# Fitting a minibinder to a class IV aminotransferase

The surface covered by this 68-residue minibinder lies on a class IV aminotransferase from Burkholderiales. It is formed largely by loops and strands, with many arginines and lysines among acidic and hydrophobic side chains. The binder meets it with helix 1, the end of helix 3 and a short C-terminal tail.

Target: MNTNLEILETLALKEGRWQNWALHWARLQITAQHFRYPLMQMQLESDMERMARQTHAMGEWRVRLALSITGEVQITAEPLPPTVQPVALQLAHQPIANAVAHSDVVLFKTSVRQHYDAFKPRSAGIFDIVLFNEDGQITEGTRGNIAVQLDGRWVTPPLQCGLLPGVGRALALSQGRLTEQVVTLQEASHASGWAFINSLRGWLDARLIA

Starting binder: MKKLSDKYSDKELELFEKHWPILSNFAKEKGLLKGDDPDELLKILKEKGISVEEFLEKANKYYEEEDF

Structure prediction before any mutation:
């Protein structure tokens, strides 16, 4: 186990308002409990409130929370420019191994991400890579969840395919915008639409590039 | 007047070309680059005093840290 492992949350701060914090807090709490990291809610939220009211009160920010094994949370922010849509997605050349897909490093958001090193964009302009498992089922991107339009319905792979339960995915499911459905590679080849979803960027219209 | 590419070592240019997809995507997402012109990005990095290796390191960290 990597003793320098950090538990990560990346979320948007827009005009002094934290986006989806309740969902991000719930996930952070679950992940911290799983790895047995101390998590000091009042201290973290106090630091976040100070940032939102003082140094980053205006504009849109990409904010990283990194929880260390000591319970300290490093908070860093940078400008979040708009994402040009549609984003280009590219199907992976090989499956993600089932042992990896169902492992802690996929199911929980941490600083351990070497398993994604084989899944880098192969040309300029590719926003992310669409992964699939050894059973030929679409799973996720490397930095977001995937939605596919099949027969007029938007669907997203269920957790059992091997994916991180993203905050943006959870929100879209709760709003009835998505339902869970296994998407095979054959079904994906007939998809009428693609979307990339994470909390930071929201729902992005996407297209799959050959 | 020499081309901008003549101001970098062969090894630095090789690293840049090898990792161009990630470097260009990162630069665009940061608002530093609007098109796909590698010479434009090299010029920007030189003006900012950032080596290709340093920029690649920043790009990899940026993508590793993005959350679902």
């Amino acid at each position: 186990m990597n003793t320098n492992l950090e538990i990560l949350e990346t979320l948007a701060l827009k005009e002094g308002r934290w986006q989806n914090w309740a969902l991000h807090w719930a996930r952070l709490q679950i992940t911290a409990q799983h790895f047995r990291y101390p998590l000091m809610q009042m201290q973290l939220e106090s630091d976040m409130e100070r940032m939102a009211r003082q140094t980053h009160a205006m504009g849109e920010w990409r904010v990283r929370l990194a929880l260390s094994i000591t319970g300290e949370v490093q908070i860093t922010a940078e400008p979040l420019p708009p994402t040009v849509q549609p984003v280009a997605l590219q199907l992976a050349h090989q499956p993600i191994a089932n042992a990896v897909a169902h492992s802690d490093v996929v199911l929980f958001k941490t600083s351990v991400r070497q398993h994604y090193d084989a899944f880098k964009p192969r040309s300029a302009g590719i926003f992310d890579i669409v992964l699939f498992n050894e059973d030929g089922q679409i799973t996720e991107g490397t930095r977001g969840n995937i939605a596919v339009q099949l027969d007029g319905r938007w669907v997203t792979p269920p957790l059992q395919c091997g994916l991180l339960p993203g905050v943006g995915r959870a929100l879209a499911l709760s709003q009835g915008r998505l339902t869970e459905q296994v998407v095979t590679l054959q079904e994906a080849s007939h998809a009428s639409g693609w979307a990339f979803i994470n909390s930071l960027r929201g729902w992005l219209d996407a297209r799959l590039i050959a | 007047m020499k081309k901008l590419s003549d101001k970098y070592s062969d090894k630095e240019l090789e690293l840049f070309e090898k990792h161009w997809p990630i470097l260009s995507n990162f630069a665009k997402e940061k608002g530093l680059l609007k098109g796909d012109d590698p010479d434009e990005l090299l010029k920007i990095l030189k003006e900012k005093g950032i080596s290709v290796e340093e920029f690649l390191e920043k790009a990899n960290k940026y993508y590793e840290e993005e959350d679902f």

All structures and effects described here come from computer predictions, not measurements. Each trial alters the best design so far, called the template, and is compared with it. Replacements are always in the binder, and the residues they contact belong to the target.

## The tail and the helix 1 face

Trial 1 makes E66K. The binder's Glu66 forms salt bridges with the target's Arg143 and Arg201, hydrogen-bonds to Asn198 and rests against Leu200. Relative to the template, E66K weakens the predicted association. The variant has no reliable placement on the target. Losing the salt bridges may contribute, but charge alone need not be the explanation, since a long side chain can sometimes find other partners.

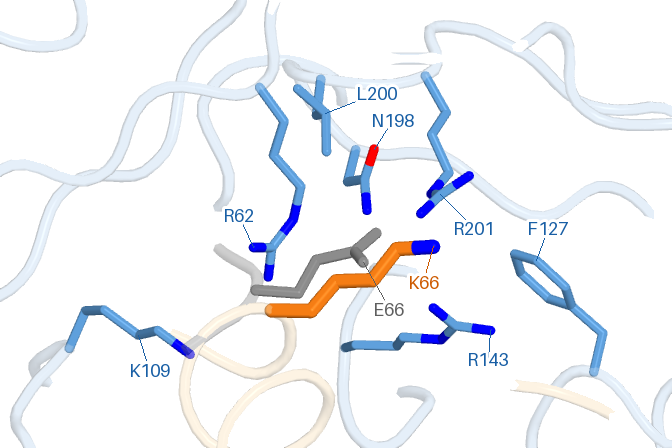
E66K, overlaid on the template's pose near the target's Arg143 and Arg201, with the old side chain gray, the new one orange and target residues blue. Throughout, dashed lines are the polar contacts of just the one model drawn; a bond that most other predictions lack is treated as absent in the text.

Trial 2 combines D67E + F68K. The binder's Asp67 pairs with the target's Arg27 and sits near the like-charged Glu9, while Phe68 lies against Glu140, Gly144, Leu164 and their neighbors. The double mutation compromises predicted affinity. No dependable complex emerges, and the longer acid at 67 cannot be judged apart from the lost ring at 68.

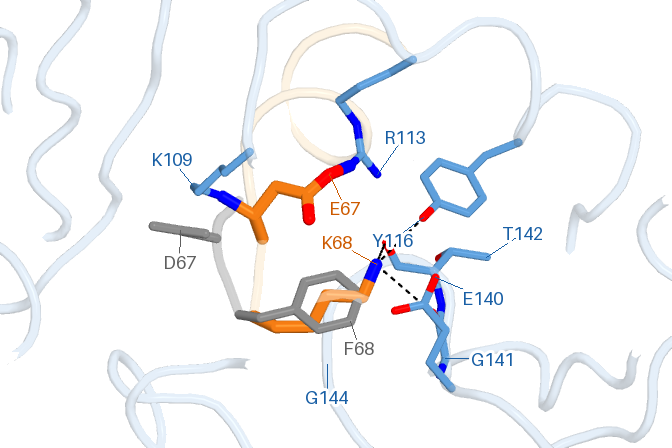
D67E + F68K, with the target's Lys109, Tyr116 and Glu140.

Trial 3 shortens an acid on helix 1 with E29D. The binder's Glu29 leans on the target's Phe127 and forms salt bridges with Arg143 and Arg201. When evaluated, E29D is predicted to hurt binding, and the binder's position becomes uncertain. Aspartate keeps the charge but is one methylene shorter, which suggests that reach matters here.

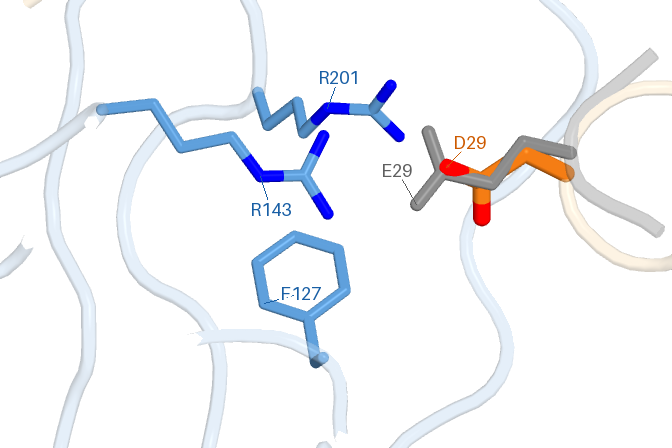
E29D beside the target's Phe127, Arg143 and Arg201.

Trial 4 makes E29A + E65D, changing that same glutamate and the binder's Glu65, which ends helix 3 and pairs with the target's Arg64. Relative to the template, the modelled association weakens, with no trustworthy pose. Alanine cannot form salt bridges, a plausible cause given E29D, though this trial does not separate the replacements.

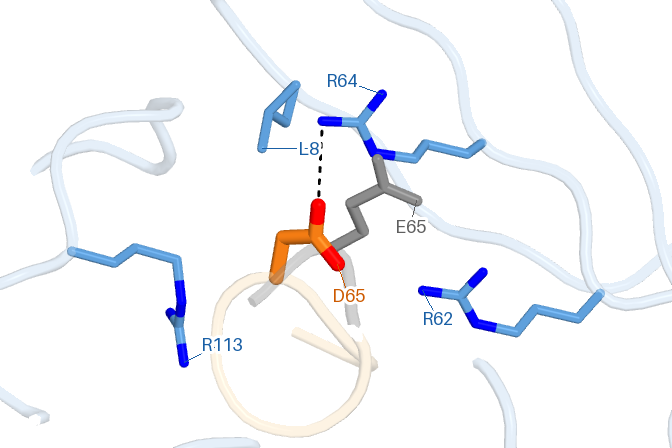
E65D among the target's Leu8, Arg62, Arg64 and Arg113.

Trial 5 tests F68H. The binder's terminal Phe68 contacts the target's Glu140, Thr142 through Asn145, and Leu164. The mutation leaves predicted affinity about the same. Histidine retains most of that packing and hydrogen-bonds to Glu140 and the backbone of Gly144. These polar contacts may offset the loss of a more hydrophobic ring.

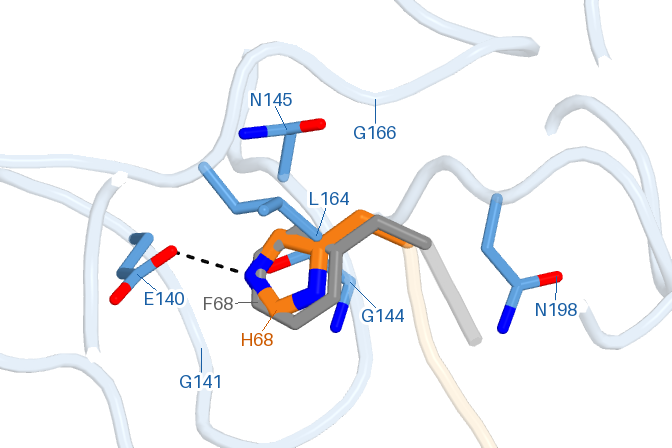
F68H with the target's Glu140, Gly144, Asn145 and Leu164.

Trial 6 pairs K30S + E66R. The binder's Lys30 forms a salt bridge with the target's Glu78, and Glu66 with Arg143 and Arg201. On evaluation, the pair neither helps nor hurts predicted binding appreciably. Ser30 only grazes Pro81. Arg66 points elsewhere, pairing with the target's Glu140 and hydrogen-bonding to Tyr116 and the backbone of Val105 and Val106, while the binder's Asp67 picks up Arg62 and Arg143. This rearrangement probably compensates, perhaps because arginine offers more hydrogen-bond donors than lysine. The starting design remains the template.

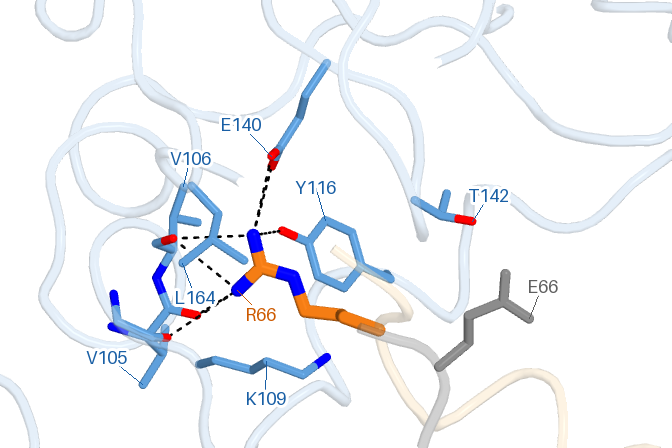
E66R with the target's Val105, Val106, Tyr116 and Glu140.

Trial 7 makes N25F + F68H. On helix 1, the binder's Asn25 hydrogen-bonds to the backbone of the target's Gly125 and Ile126, while Phe68 occupies the site by Glu140 and Leu164. Relative to the template, the pair strengthens the predicted association. Phe25 settles against the target's Phe127, and His68 again bonds to Glu140 and Gly144. The binder's Tyr63 also gains contacts with Lys120, Pro121 and the Phe127 backbone, although Glu29 loses its bridge to Arg143. Because F68H alone changes little, the new aromatic contact at 25 is the likelier source of the gain. Both replacements enter the template.

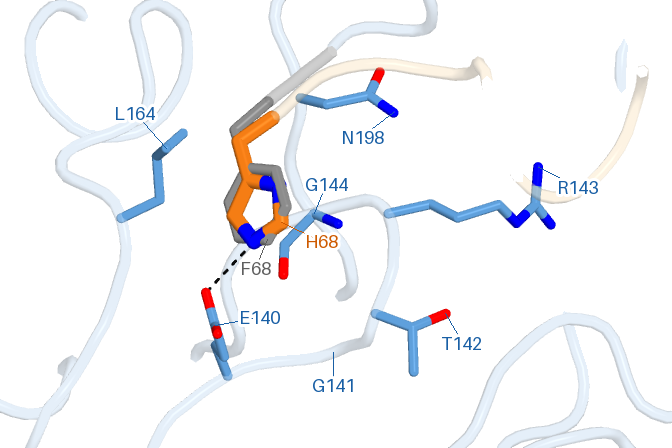
F68H beside the target's Glu140, Arg143, Gly144 and Leu164.

## The end of helix 3 and the residues beyond it

Trial 8 combines S5D + E65K. The binder's Ser5, in a loop, has no lasting contact with the target. Glu65 rests on the target's Arg64 and makes a backbone hydrogen bond to Thr10. The double mutation severely compromises predicted affinity, leaving no credible docked arrangement. Repulsion between Lys65 and nearby target arginines is a reasonable suspect, but an indirect effect of S5D cannot be excluded.

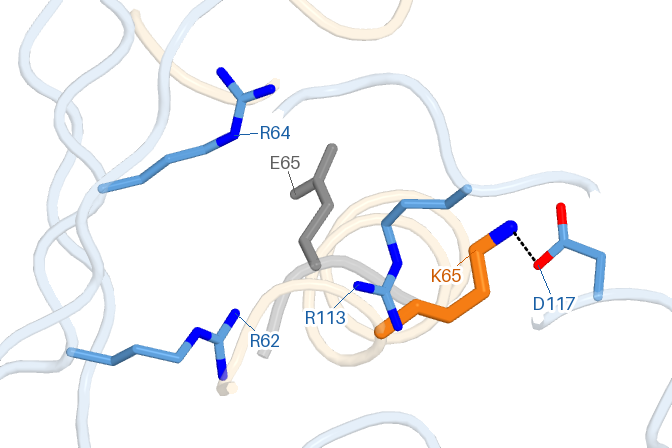
E65K with the target's Arg62, Arg64, Arg113 and Asp117.

Trial 9 makes D67T. In the template, the binder's Asp67 forms salt bridges with the target's Arg27 and Lys109 and hydrogen-bonds to the Thr10 backbone, but lies close to the acidic Glu9. When evaluated, D67T is predicted to help binding greatly. Threonine fits against Leu8, Glu9, Thr10 and Lys109, and hydrogen-bonds to Thr10 and Arg27. The binder's Glu65 also comes into contact with Leu8. A compact, neutral side chain probably suits this spot of mixed charge, keeping hydrogen bonds without repelling Glu9. Even salt bridges can be worth giving up. D67T joins the template.

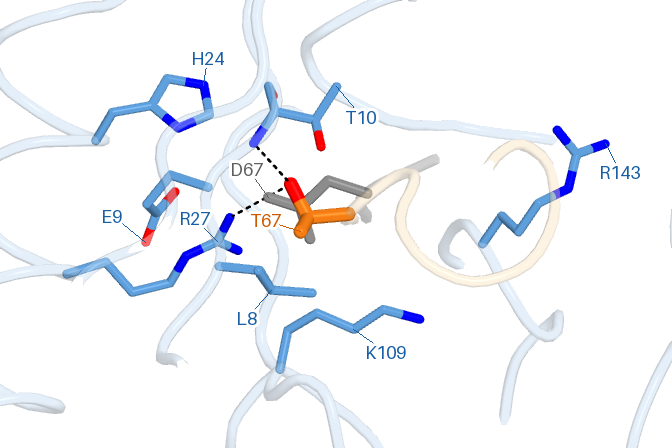
D67T among the target's Leu8, Glu9, Thr10, Arg27 and Lys109.

Trial 10 tests H68R. The binder's His68 hydrogen-bonds to the target's Glu140 and the Gly144 backbone, and touches Asn145 and Leu164. Relative to the template, H68R weakens the computed association. Arginine gains a salt bridge with Glu140 and a hydrogen bond to Tyr116, but approaches the like-charged Lys109. Meanwhile, the binder's Thr67 loses its packing with Leu8 and Glu9 and a hydrogen bond to the Thr10 backbone. The bulky guanidinium group may cost more by displacing its neighbor than it earns.

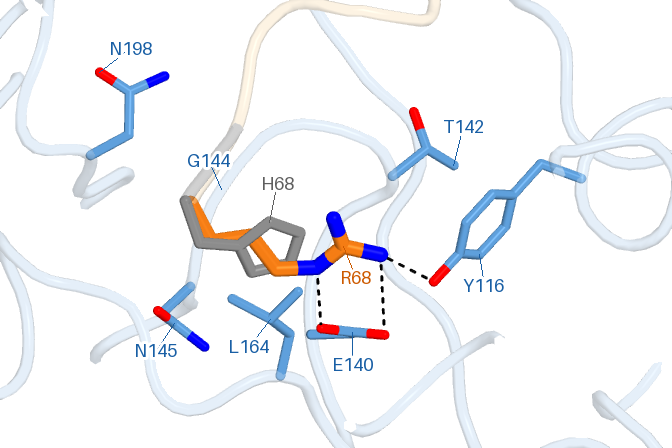
H68R with the target's Tyr116, Glu140, Gly144 and Leu164.

Trial 11 makes H68K, replacing the same histidine between the target's Glu140 and Leu164. The mutation largely spares predicted affinity. Lysine pairs with Glu140, hydrogen-bonds to the Thr142 backbone and keeps the main-chain bond to Val167, without the losses at the binder's Thr67. Positive charge thus appears acceptable if the side chain fits. The template keeps His68.

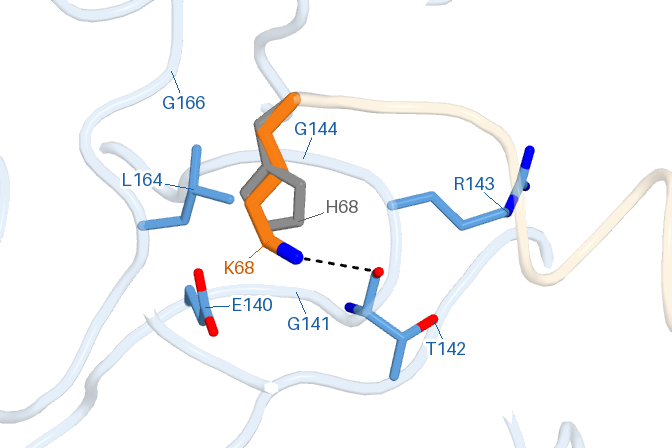
H68K beside the target's Glu140, Thr142, Gly144 and Leu164.

Trial 12 pairs F25Q + T67E. The binder's Phe25 lies against the target's Phe127 and Arg143, and Thr67 nestles along Leu8, Glu9 and Thr10. On evaluation, the pair hurts predicted binding badly. Gln25 still touches Phe127 but no longer Arg143. Glu67 forms a salt bridge with Arg27, yet loses Leu8 and puts negative charge back beside Glu9. The lost aromatic ring and the restored repulsion could both contribute, in unknown shares.

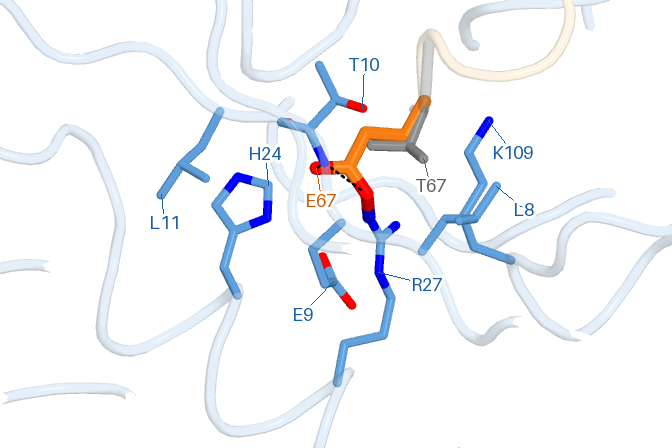
T67E among the target's Glu9, Thr10, His24, Arg27 and Lys109.

Trial 13 makes E65D alone. The binder's Glu65 now touches the target's Leu8 and forms salt bridges with Arg64 and Arg113. Relative to the template, the predicted association is essentially unaltered. Aspartate loses Arg113 but keeps Leu8, Arg64 and the backbone bond to Thr10, which seems sufficient. This points toward E29A as the problem in trial 4, although that trial uses an earlier template. Glu65 stays.

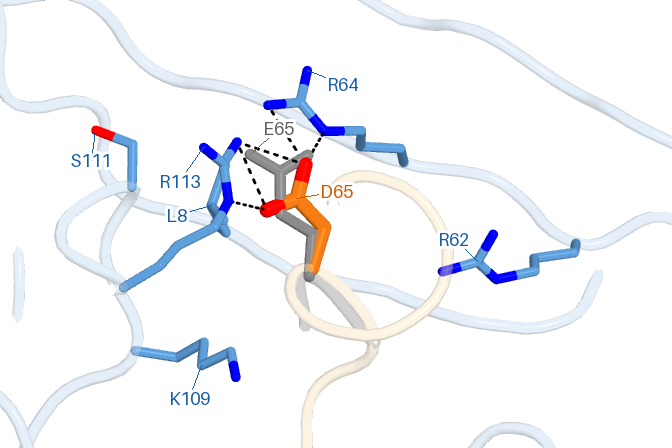
E65D with the target's Leu8, Arg64 and Arg113.

## Helix 1 and the C-terminal segment

Trial 14 tests P21S. The binder's Pro21, on helix 1, sits against the target loop running from Pro121 to Ala124. The mutation compromises predicted affinity. Serine hydrogen-bonds to the backbone of Ser123, Gly125 and Ile126 but gives up Arg122 and Ala124, and the binder's Glu65 and Thr67 both lose touch with Leu8. Proline's rigid, nonpolar ring probably seats the binder better than these added hydrogen bonds do.

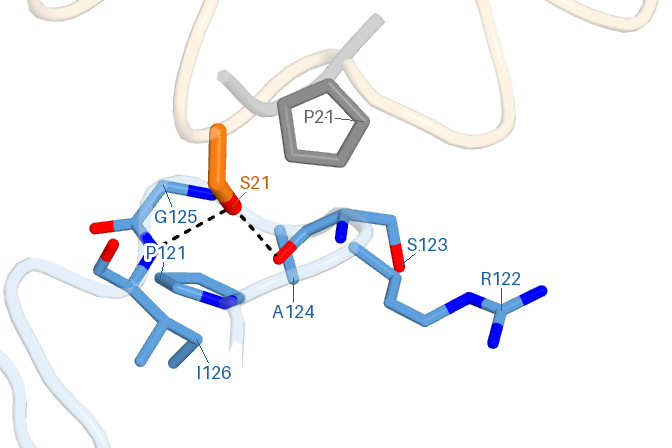
P21S against the target loop from Pro121 to Ile126.

Trial 15 combines E29Q + E64H. The binder's Glu29 touches the target's Pro81 and pairs with Arg201. Glu64, on helix 3, pairs with Arg113 and Lys120, though it also lies near Asp117. When evaluated, the combination is predicted to hurt binding greatly. The binder shifts, leaving Gln29 against Pro79 and His64 against Arg143, while its Pro21 and Phe25 leave Pro121 and Phe127, respectively. The lost salt bridges may have held it in register, but neither replacement can be singled out.

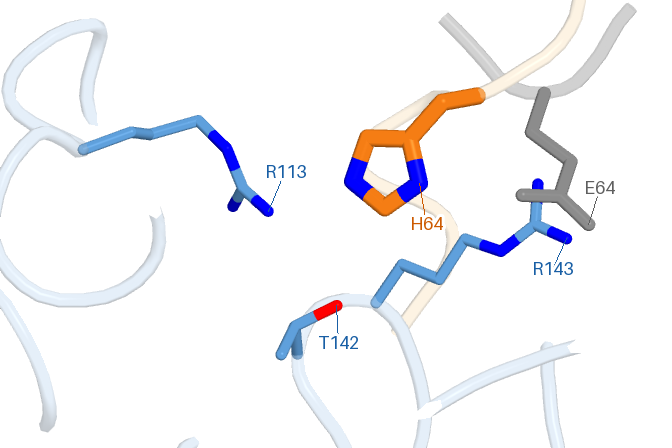
E64H with the target's Arg113, Thr142 and Arg143, the earlier binder overlaid on the variant's pose.

Trial 16 makes E29K, reversing the charge of the binder glutamate that pairs with the target's Arg201. Relative to the template, the modelled association weakens sharply, and no convincing pose is found. Lysine would face a like charge. Together with the other replacements at 29, this suggests a need for both negative charge and glutamate's length.

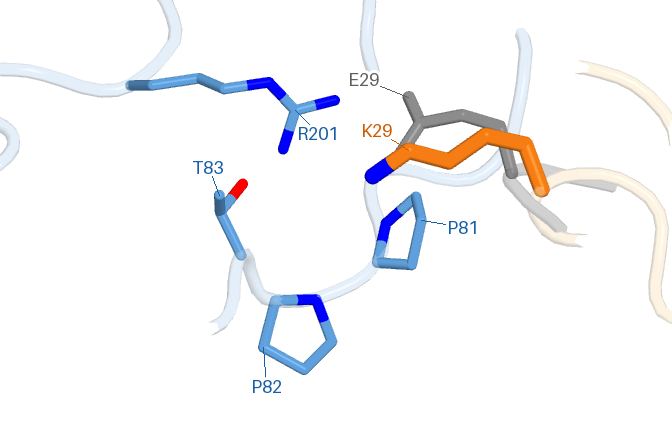
E29K near the target's Pro81, Pro82, Thr83 and Arg201.

Trial 17 pairs T67K + H68K. The binder's Thr67 hydrogen-bonds to the target's Thr10 and Arg27, and His68 to Glu140 and Gly144. The double mutation heavily compromises predicted affinity, and the binder cannot be placed reliably. Since H68K alone is tolerated on this template, T67K is the likely cause, by itself or in combination. A long, positive side chain probably fits poorly beside Arg27 and Lys109.

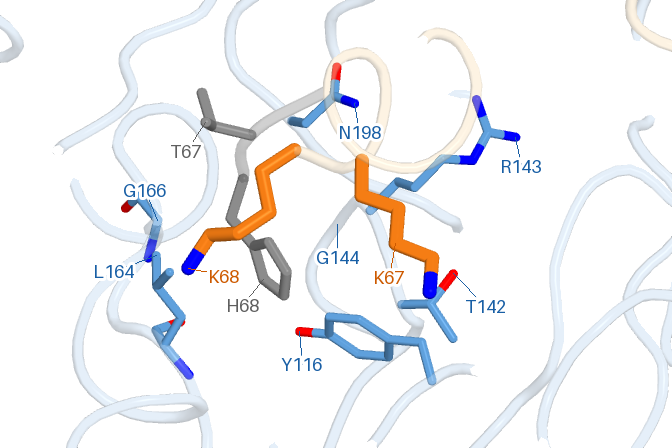
T67K + H68K, overlaid on the template's pose near the target's Tyr116, Arg143 and Leu164.

## The whole interface

The best design overall is the template from trial 9, carrying N25F + D67T + F68H. Its interface is modelled with confidence, and it is predicted to bind far better than the starting design.

Final binder: MKKLSDKYSDKELELFEKHWPILSFFAKEKGLLKGDDPDELLKILKEKGISVEEFLEKANKYYEEETH

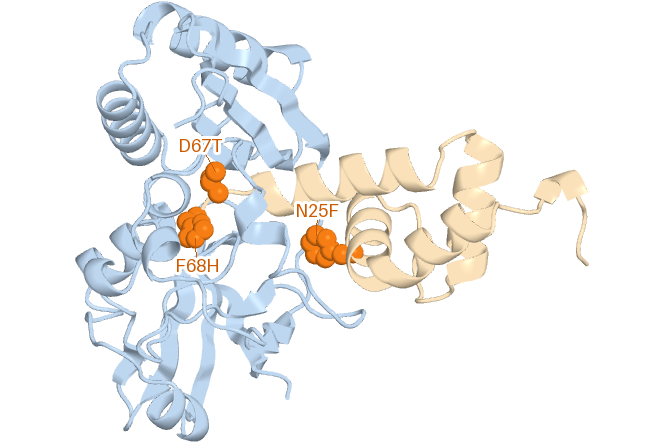
The final complex, with the target pale blue, the binder pale orange and the side chains that differ from the start as orange spheres.

On helix 1, the predictions favor proline at binder position 21 against the target's Pro121 loop, phenylalanine at 25 against Phe127, and glutamate at 29 reaching Arg201. They disfavor serine at 21, and every design that shortens, neutralizes or reverses the acid at 29 fares worse.

At the end of helix 3, the favored design has the binder's Tyr63 against the target's Lys120 and Pro121, and acids at 64 and 65 facing Arg113, Lys120 and Arg64. Either acid serves at 65, while the evidence against removing these charges comes only from paired replacements. Glutamate at 66 engages the target's Arg62, Arg143 and Arg201. Lysine is disfavored there, although arginine is tolerated alongside K30S.

In the tail, the clearest predicted gain comes from a small, neutral hydrogen-bonding side chain, threonine, at binder position 67, where charged residues appear best avoided. Position 68 accepts phenylalanine, histidine or lysine between the target's Glu140 and Leu164, but arginine is disfavored. Despite the target's many basic residues, the predictions favor acids only where they can reach a partner, and close-fitting neutral side chains at 21, 25 and 67.